# A minibinder for HesB, substitution by substitution

The target is the Fe-S cluster assembly protein HesB from Paenibacillus.

Target sequence: MNLAIMEINLGGAVMNLRITETAVSCLKQEWGFTDGDYIRVYVRYASGGSEAYALGILREKPENNDQIIQMSSGGFFIYMKQSDLWFLEERNLTIDAKGEDLLFLIE

Starting binder sequence: EKDEDLKAILLSFAISGNPEELKDIIQELNKENSPHYEEVLKLAEQFLDWLEENEEDLTEEQKREGFIFMLKKLIRIIQRQ

All structures and effects on binding described here come from computer prediction rather than laboratory measurement.

## Step 1: F47I

F47I is predicted to make the binder far looser than its parent, the starting design. Binder Phe47, in helix 3, rests against target Trp86, whereas the isoleucine variant has no reliable placement on the target. A shorter, branched side chain probably cannot reproduce the ring's fit against the indole. Phe47 stays.

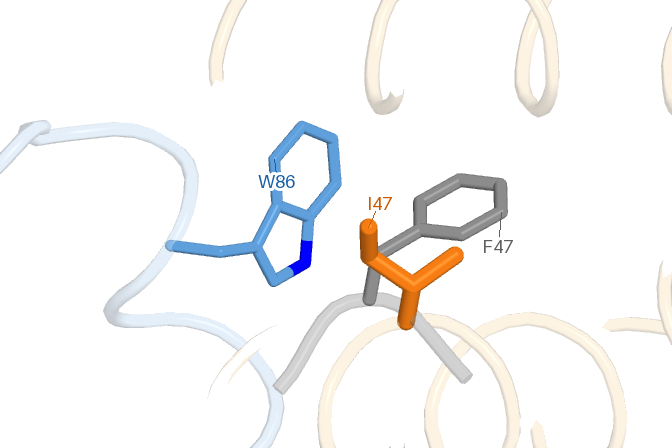
F47I beside target Trp86, with the old side chain in gray, the new one in orange and the target in blue. These views use one predicted model apiece and draw its polar contacts as dashes; the discussion ignores those that don't recur across predictions.

## Step 2: Q46R

Once Q46R is introduced, predicted binding becomes tighter. Binder Gln46 lies against target Leu85 and Trp86 and hydrogen-bonds to the Trp86 backbone. Arginine keeps the packing but gives up the hydrogen bond, and binder Lys42 stops packing against target Glu90. These contacts do not explain the gain, although added positive charge near Glu90 may help. This variant becomes the parent.

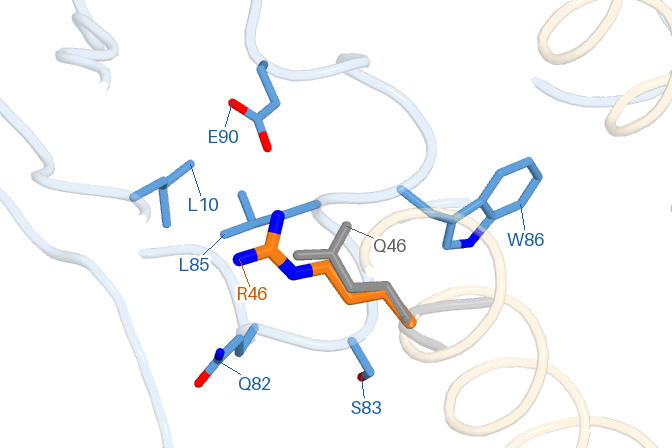
Q46R among target Gln82, Leu85, Trp86 and Glu90.

## Step 3: R46S and G66M

The binder bearing R46S and G66M is predicted to underperform the parent. Binder Ser46 hydrogen-bonds to the target backbone at Gln82, Ser83 and Trp86 but no longer reaches Leu85. In helix 4, where Gly66 only grazes target Tyr53, methionine meets Tyr45, Tyr53 and Trp86. Meanwhile binder Trp50 and Gln62 lose their hold on Tyr53, so the new contacts may come at the expense of established ones. Neither substitution is kept from this step.

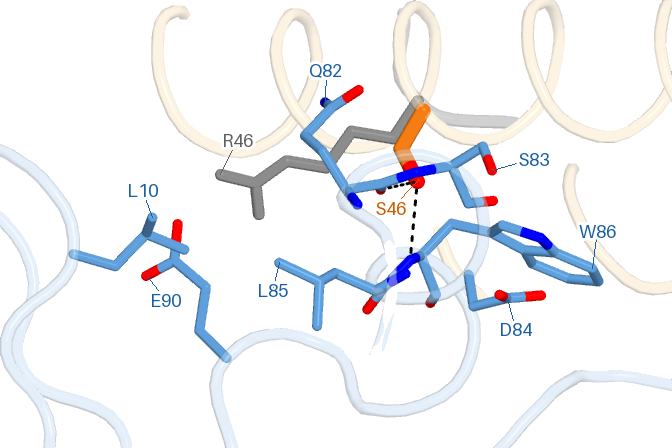
R46S beside target Gln82, Ser83, Leu85 and Trp86.

## Step 4: Q62E

Incorporating Q62E is expected to reduce affinity. Like glutamine, binder Glu62 leans on target Tyr45 and has a backbone hydrogen bond with target Tyr53, so the contacts offer no explanation. The substitution adds a negative charge with almost no change in shape, and this parent continues without it.

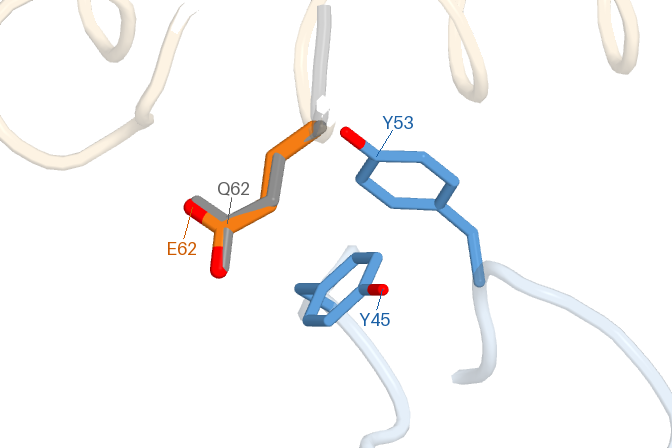
Q62E with target Tyr45 and Tyr53.

## Step 5: K42S and W50Q

Set against the parent, the K42S and W50Q variant is modelled as binding far more weakly. Binder Lys42 forms a salt bridge with target Glu90, while binder Trp50 spans target Val43, Tyr53, Ser83, Asp84 and Trp86. With smaller, polar replacements, no convincing complex emerges. Loss of the broad indole surface is the likelier cause, though the substitutions are not tested separately. Both are discarded.

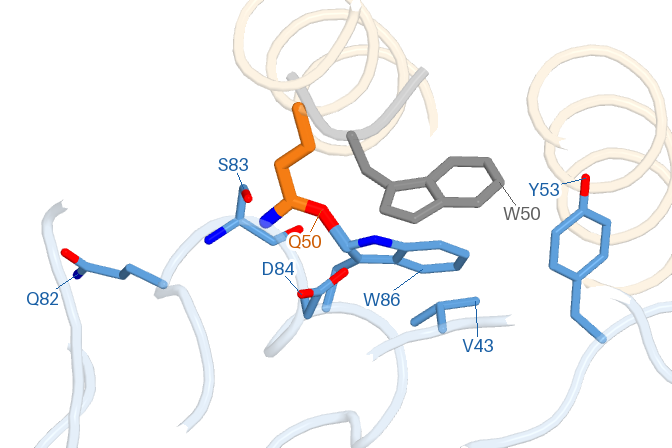
W50Q among target Val43, Tyr53, Ser83, Asp84 and Trp86.

## Step 6: W50T and M70L

With W50T and M70L in place, the binder is predicted to hold the target far less well, and its position becomes uncertain. Threonine is too small to cover the surface under binder Trp50, and leucine reshapes binder position 70, where methionine touches target Trp86. A second large loss involving Trp50 suggests that its ring matters, without clearing M70L. The parent is unchanged.

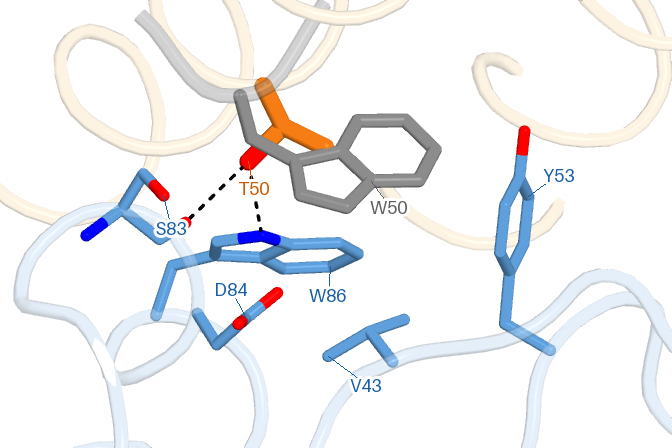
W50T facing target Val43, Tyr53, Ser83, Asp84 and Trp86.

## Step 7: L43F and G66M

L43F and G66M together are predicted to make a tighter binder than the parent. Binder Leu43 contacts target Trp86 and Glu89, while phenylalanine engages only Trp86, offering it an aromatic partner. Binder Met66 turns glycine's glancing approach to target Tyr53 into side-chain packing, and binder Arg80 gains a hydrogen bond to the target's Glu89 backbone.

Fuller coverage of the target's aromatic residues plausibly explains the gain. G66M also appears in the weaker variant of step 3, however, and neither substitution can take sole credit. Both join Arg46 in the new parent.

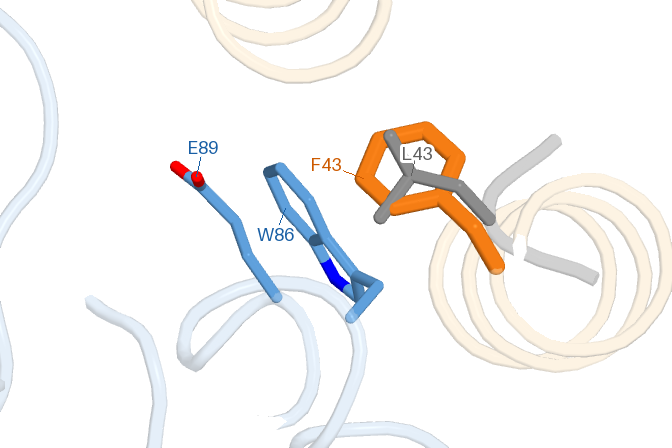
L43F next to target Trp86 and Glu89.

## Step 8: E39R, E65K and R80A

Once E39R, E65K and R80A are introduced, computed binding becomes weaker. Binder Arg39 replaces simple packing against target Glu90 with a salt bridge, but binder Arg46 loses the bridge it has to Glu90 in the parent, suggesting competition. Binder Lys65 keeps glutamate's hydrogen bond to target Tyr45 without its packing on that residue. Binder Ala80 gives up arginine's salt bridge and backbone hydrogen bond to target Glu89. Any of these losses could contribute, and the set is dropped.

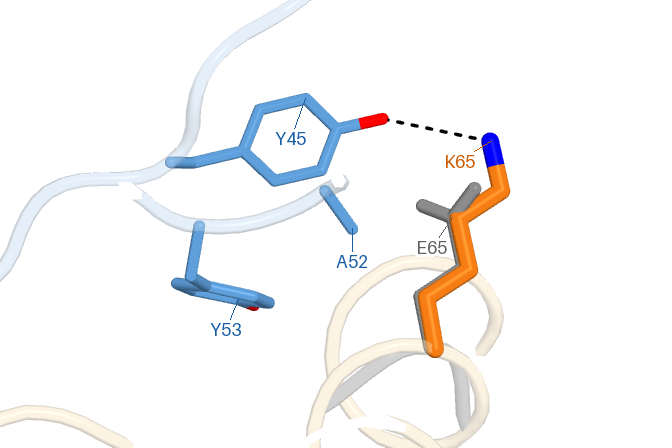
E65K near target Tyr45, Ala52 and Tyr53.

## Step 9: F69M, I77F and R80A

The binder bearing F69M, I77F and R80A falls far short of the parent in predicted binding. Binder Phe69 sits among target Glu51, Tyr53, Trp86 and Phe87, whereas methionine leaves Tyr53 and Trp86 for Gly49 and Ser50. Binder Phe77 adds target Glu90 to isoleucine's contact with Glu89, while Ala80 again lets go. The whole binder shifts, and its Trp50 and Gln62 lose contacts with Tyr53. The cost may lie in this wider rearrangement, and the parent stands.

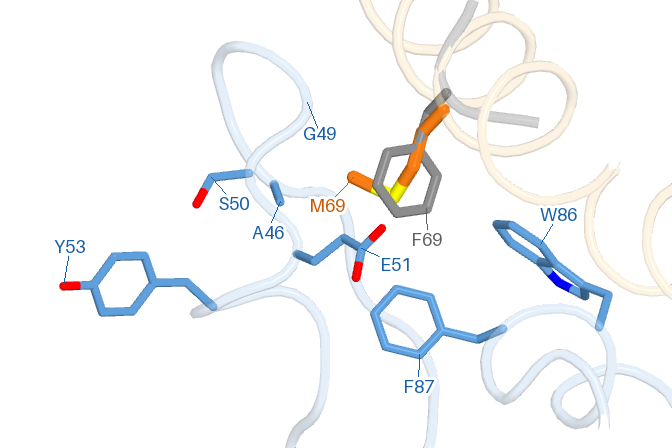
F69M with target Gly49, Ser50, Glu51, Tyr53, Trp86 and Phe87.

## Step 10: R46Q and F69I

Incorporating R46Q and F69I is expected to reduce affinity sharply. Binder Gln46 recovers the hydrogen bond to the target's Trp86 backbone but forfeits arginine's salt bridge with Glu90. Binder Ile69 merely brushes target Phe87, losing the ring's extensive packing, and binder Trp50 loses a hydrogen bond to target Asp84. Poor seating of Ile69 in this complex may account for much of the loss. The pair is set aside.

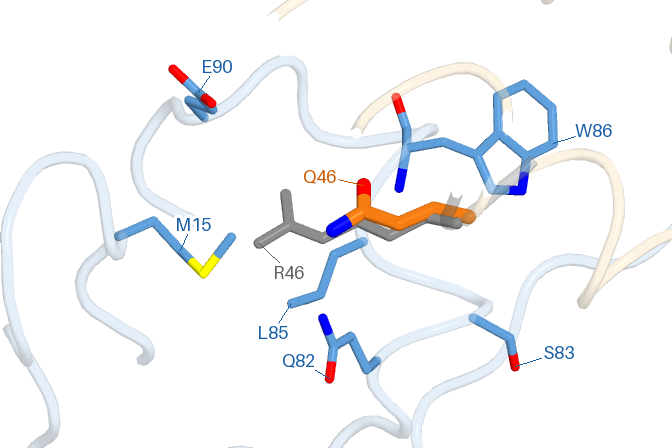
R46Q beside target Gln82, Leu85, Trp86 and Glu90.

## Step 11: K42R, E53S and L58M

Compared with the parent, the K42R, E53S and L58M variant is predicted to bind about equally well. Binder Arg42 makes a salt bridge with target Glu90, which lysine scarcely reaches in this parent. Binder Ser53 loses glutamate's salt bridge to target Lys81 and hydrogen bond to Ser83. Binder residue 58 only skims target Tyr53 either way. Gains and losses may cancel, and the parent is retained.

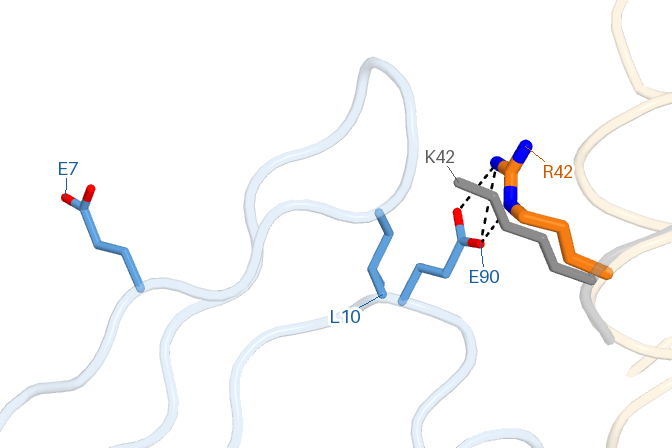
K42R with target Glu7, Leu10 and Glu90.

## Step 12: F43M

With F43M in place, modelled binding is far worse. Binder Met43 still touches target Trp86, and elsewhere binder Glu65 slips off target Ala52, which seems little for so large an effect. A flexible chain probably supports the indole less well than a rigid, flat ring does. Phe43 stays.

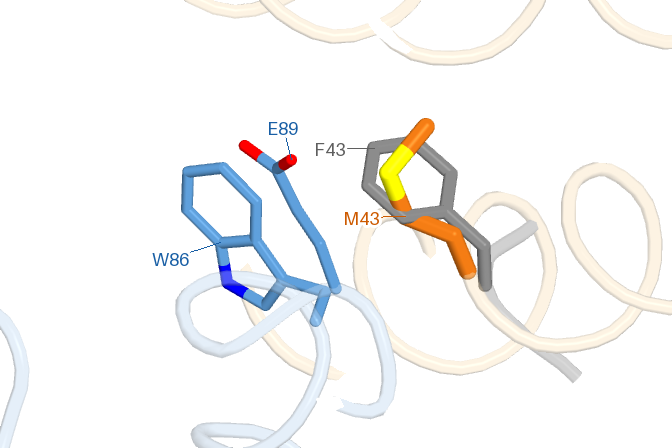
F43M beside target Trp86 and Glu89.

## Step 13: K73I and R76P

K73I and R76P are predicted to make a far looser binder, with no dependable bound arrangement. Binder Lys73 lies along target Trp86, Phe87 and Glu89, hydrogen-bonds to the Phe87 backbone and pairs its charge with Glu89. Binder Arg76 also bridges to Glu89. Neither replacement can supply these polar interactions, and proline may additionally distort helix 4 because it lacks a backbone amide hydrogen. Both are rejected.

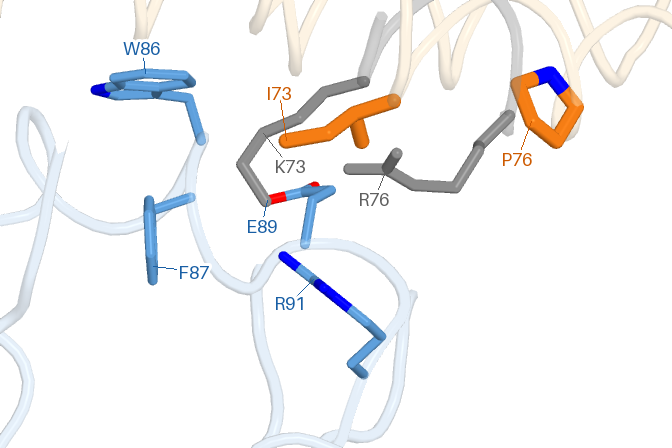
K73I and R76P opposite target Trp86, Phe87, Glu89 and Arg91.

## Step 14: N30K

Once N30K is introduced, predicted binding is neither appreciably tighter nor weaker. Binder position 30, in helix 2, makes no lasting contact with the target as either asparagine or lysine, which fits the neutral result. Binder Arg46 loses its packing against target Gln82 at no evident cost. The parent keeps Asn30.

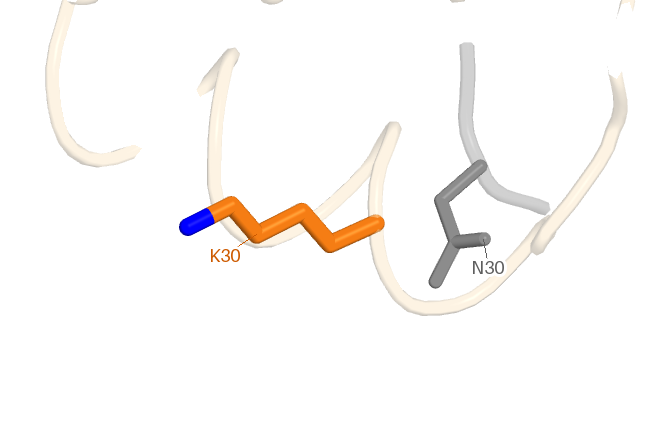
N30K, with the old binder laid onto the new pose and no target residue close enough to draw.

## Step 15: F43I

The binder bearing F43I is predicted to underperform the parent by a wide margin. In place of the contact between binder Phe43 and target Trp86, there is no well-defined complex. Together with F43M, this suggests that hydrophobicity alone is insufficient here and that shape matters. Isoleucine's branching next to the backbone may also suit the helix poorly. Phe43 is retained.

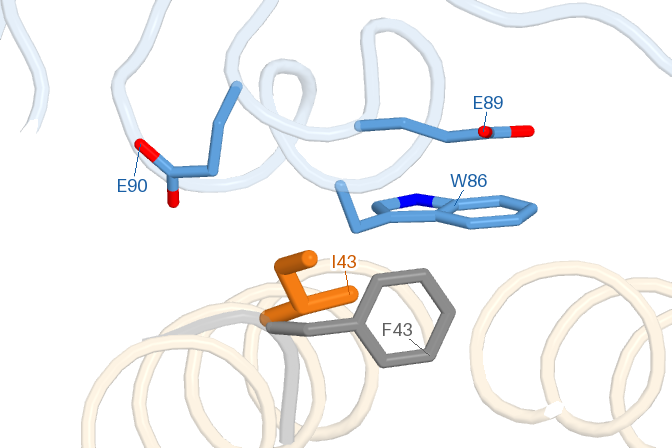
F43I near target Trp86, Glu89 and Glu90.

## Step 16: Q62I and M66Y

Incorporating Q62I and M66Y is expected to cut affinity greatly, and leaves the binding geometry unresolved. In the parent, binder Gln62 contacts target Tyr45 and Tyr53, and binder Met66 rests on Tyr53. A rigid tyrosine may crowd this patch, or isoleucine may fit poorly where a longer polar chain lies, but the causes cannot be separated. Neither is adopted.

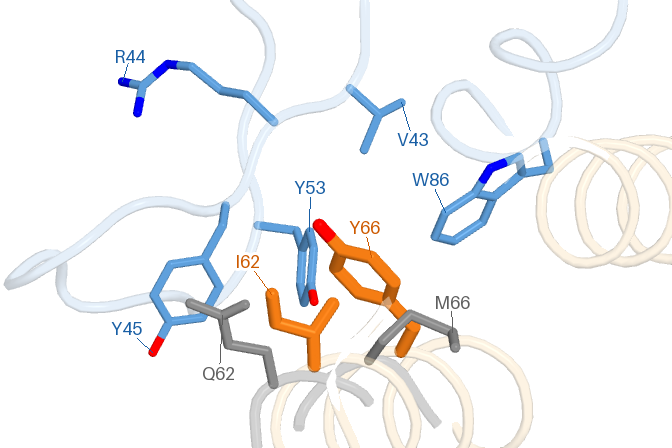
Q62I and M66Y near target Val43, Tyr45, Tyr53 and Trp86, with the variant laid onto the earlier design's pose.

## Step 17: R46Q, Q62E and F69I

Set against the parent, the R46Q, Q62E and F69I variant is predicted to bind more tightly. Binder Gln46 exchanges the salt bridge with target Glu90 for a hydrogen bond to the Trp86 backbone, while binder Lys42 takes up the pairing with Glu90. Binder Ile69 holds target Tyr53 and Trp86, though not phenylalanine's other neighbours, Glu51 and Phe87. Binder Glu62 makes the same contacts as glutamine.

Only Q62E distinguishes this variant from that of step 10, so it turns a large predicted loss into a gain, despite being unfavorable on the earlier parent in step 4. Its own contacts do not explain this reversal, but it may indirectly help Ile69 settle against the target. All three substitutions pass into the new parent.

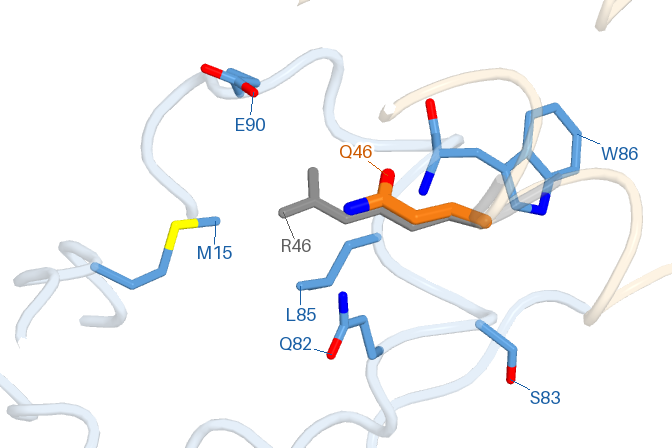
R46Q among target Gln82, Ser83, Leu85, Trp86 and Glu90.

## Step 18: E1M

With E1M in place, the binder is modelled as binding less well. Its first residue lies in a loop and has no persistent target contact before or after. The only contact change is new packing between binder Asp49 and target Ser83, which leaves the decline unexplained. Glu1 stays.

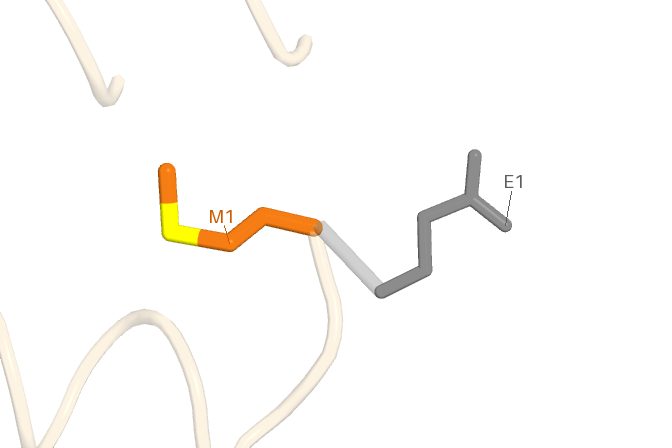
E1M, with the old binder laid onto the new pose and no target residue near enough to show.

## Step 19: F47A

F47A is predicted to make the binder far looser than the parent. Binder Ala47 still touches target Trp86, but a methyl group offers much less surface than a phenyl ring, and binder Lys42 stops packing against target Glu90. As with F47I, the result suggests that this position needs the ring's size and shape. The substitution is discarded.

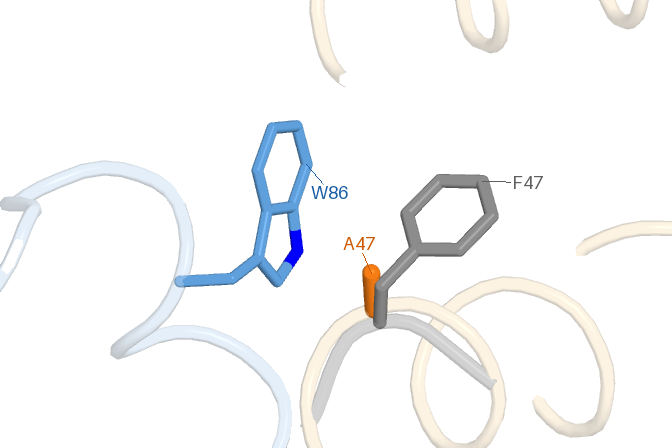
F47A beside target Trp86.

## The resulting design

The best design is that of step 17, with far better predicted binding than the start. It carries L43F, Q62E, G66M and F69I, while position 46 has returned to glutamine.

Final binder sequence: EKDEDLKAILLSFAISGNPEELKDIIQELNKENSPHYEEVLKFAEQFLDWLEENEEDLTEEEKREMFIIMLKKLIRIIQRQ

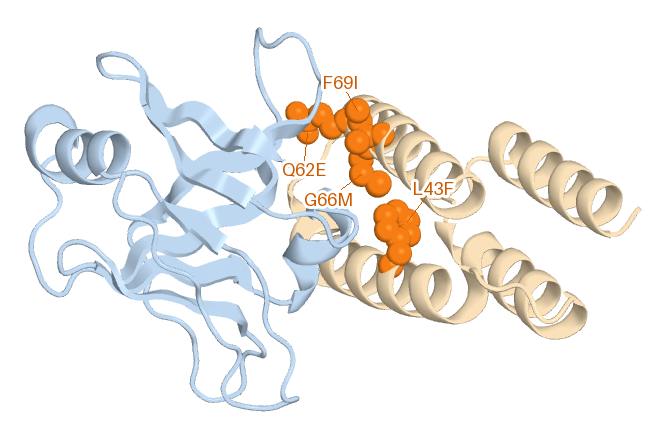
The final complex, with the target in pale blue, the binder in pale orange and the side chains that differ from the start as orange spheres.

## What HesB asks of a binder

The predictions favor a binder whose helices 3 and 4 surround target Trp86 and cover Tyr53 with hydrophobic side chains. The clearest preference is for phenylalanine at binder positions 43 and 47, where every single substitution of the ring is very costly. Binder Trp50 also appears important, although it is only ever replaced alongside another residue. Binder Met66 and Ile69 complete this surface in the best design, but Ile69 is favored only in company with Gln46 and Glu62, so these positions are best judged together.

Around that core, the favored designs meet the target's acidic loop with long, basic side chains: binder Lys73, Arg76 and Arg80 for target Glu89, and binder Lys42 or Arg46 for target Glu90. They also keep binder Glu53 against target Lys81 and Ser83, and binder Glu65 against target Tyr45.

The predictions argue against shrinking the aromatic residues of helix 3, removing the charges that face target Glu89, and probably placing proline in helix 4. They also show that a new contact need not improve binding, and that a substitution's effect can reverse when its neighbours change.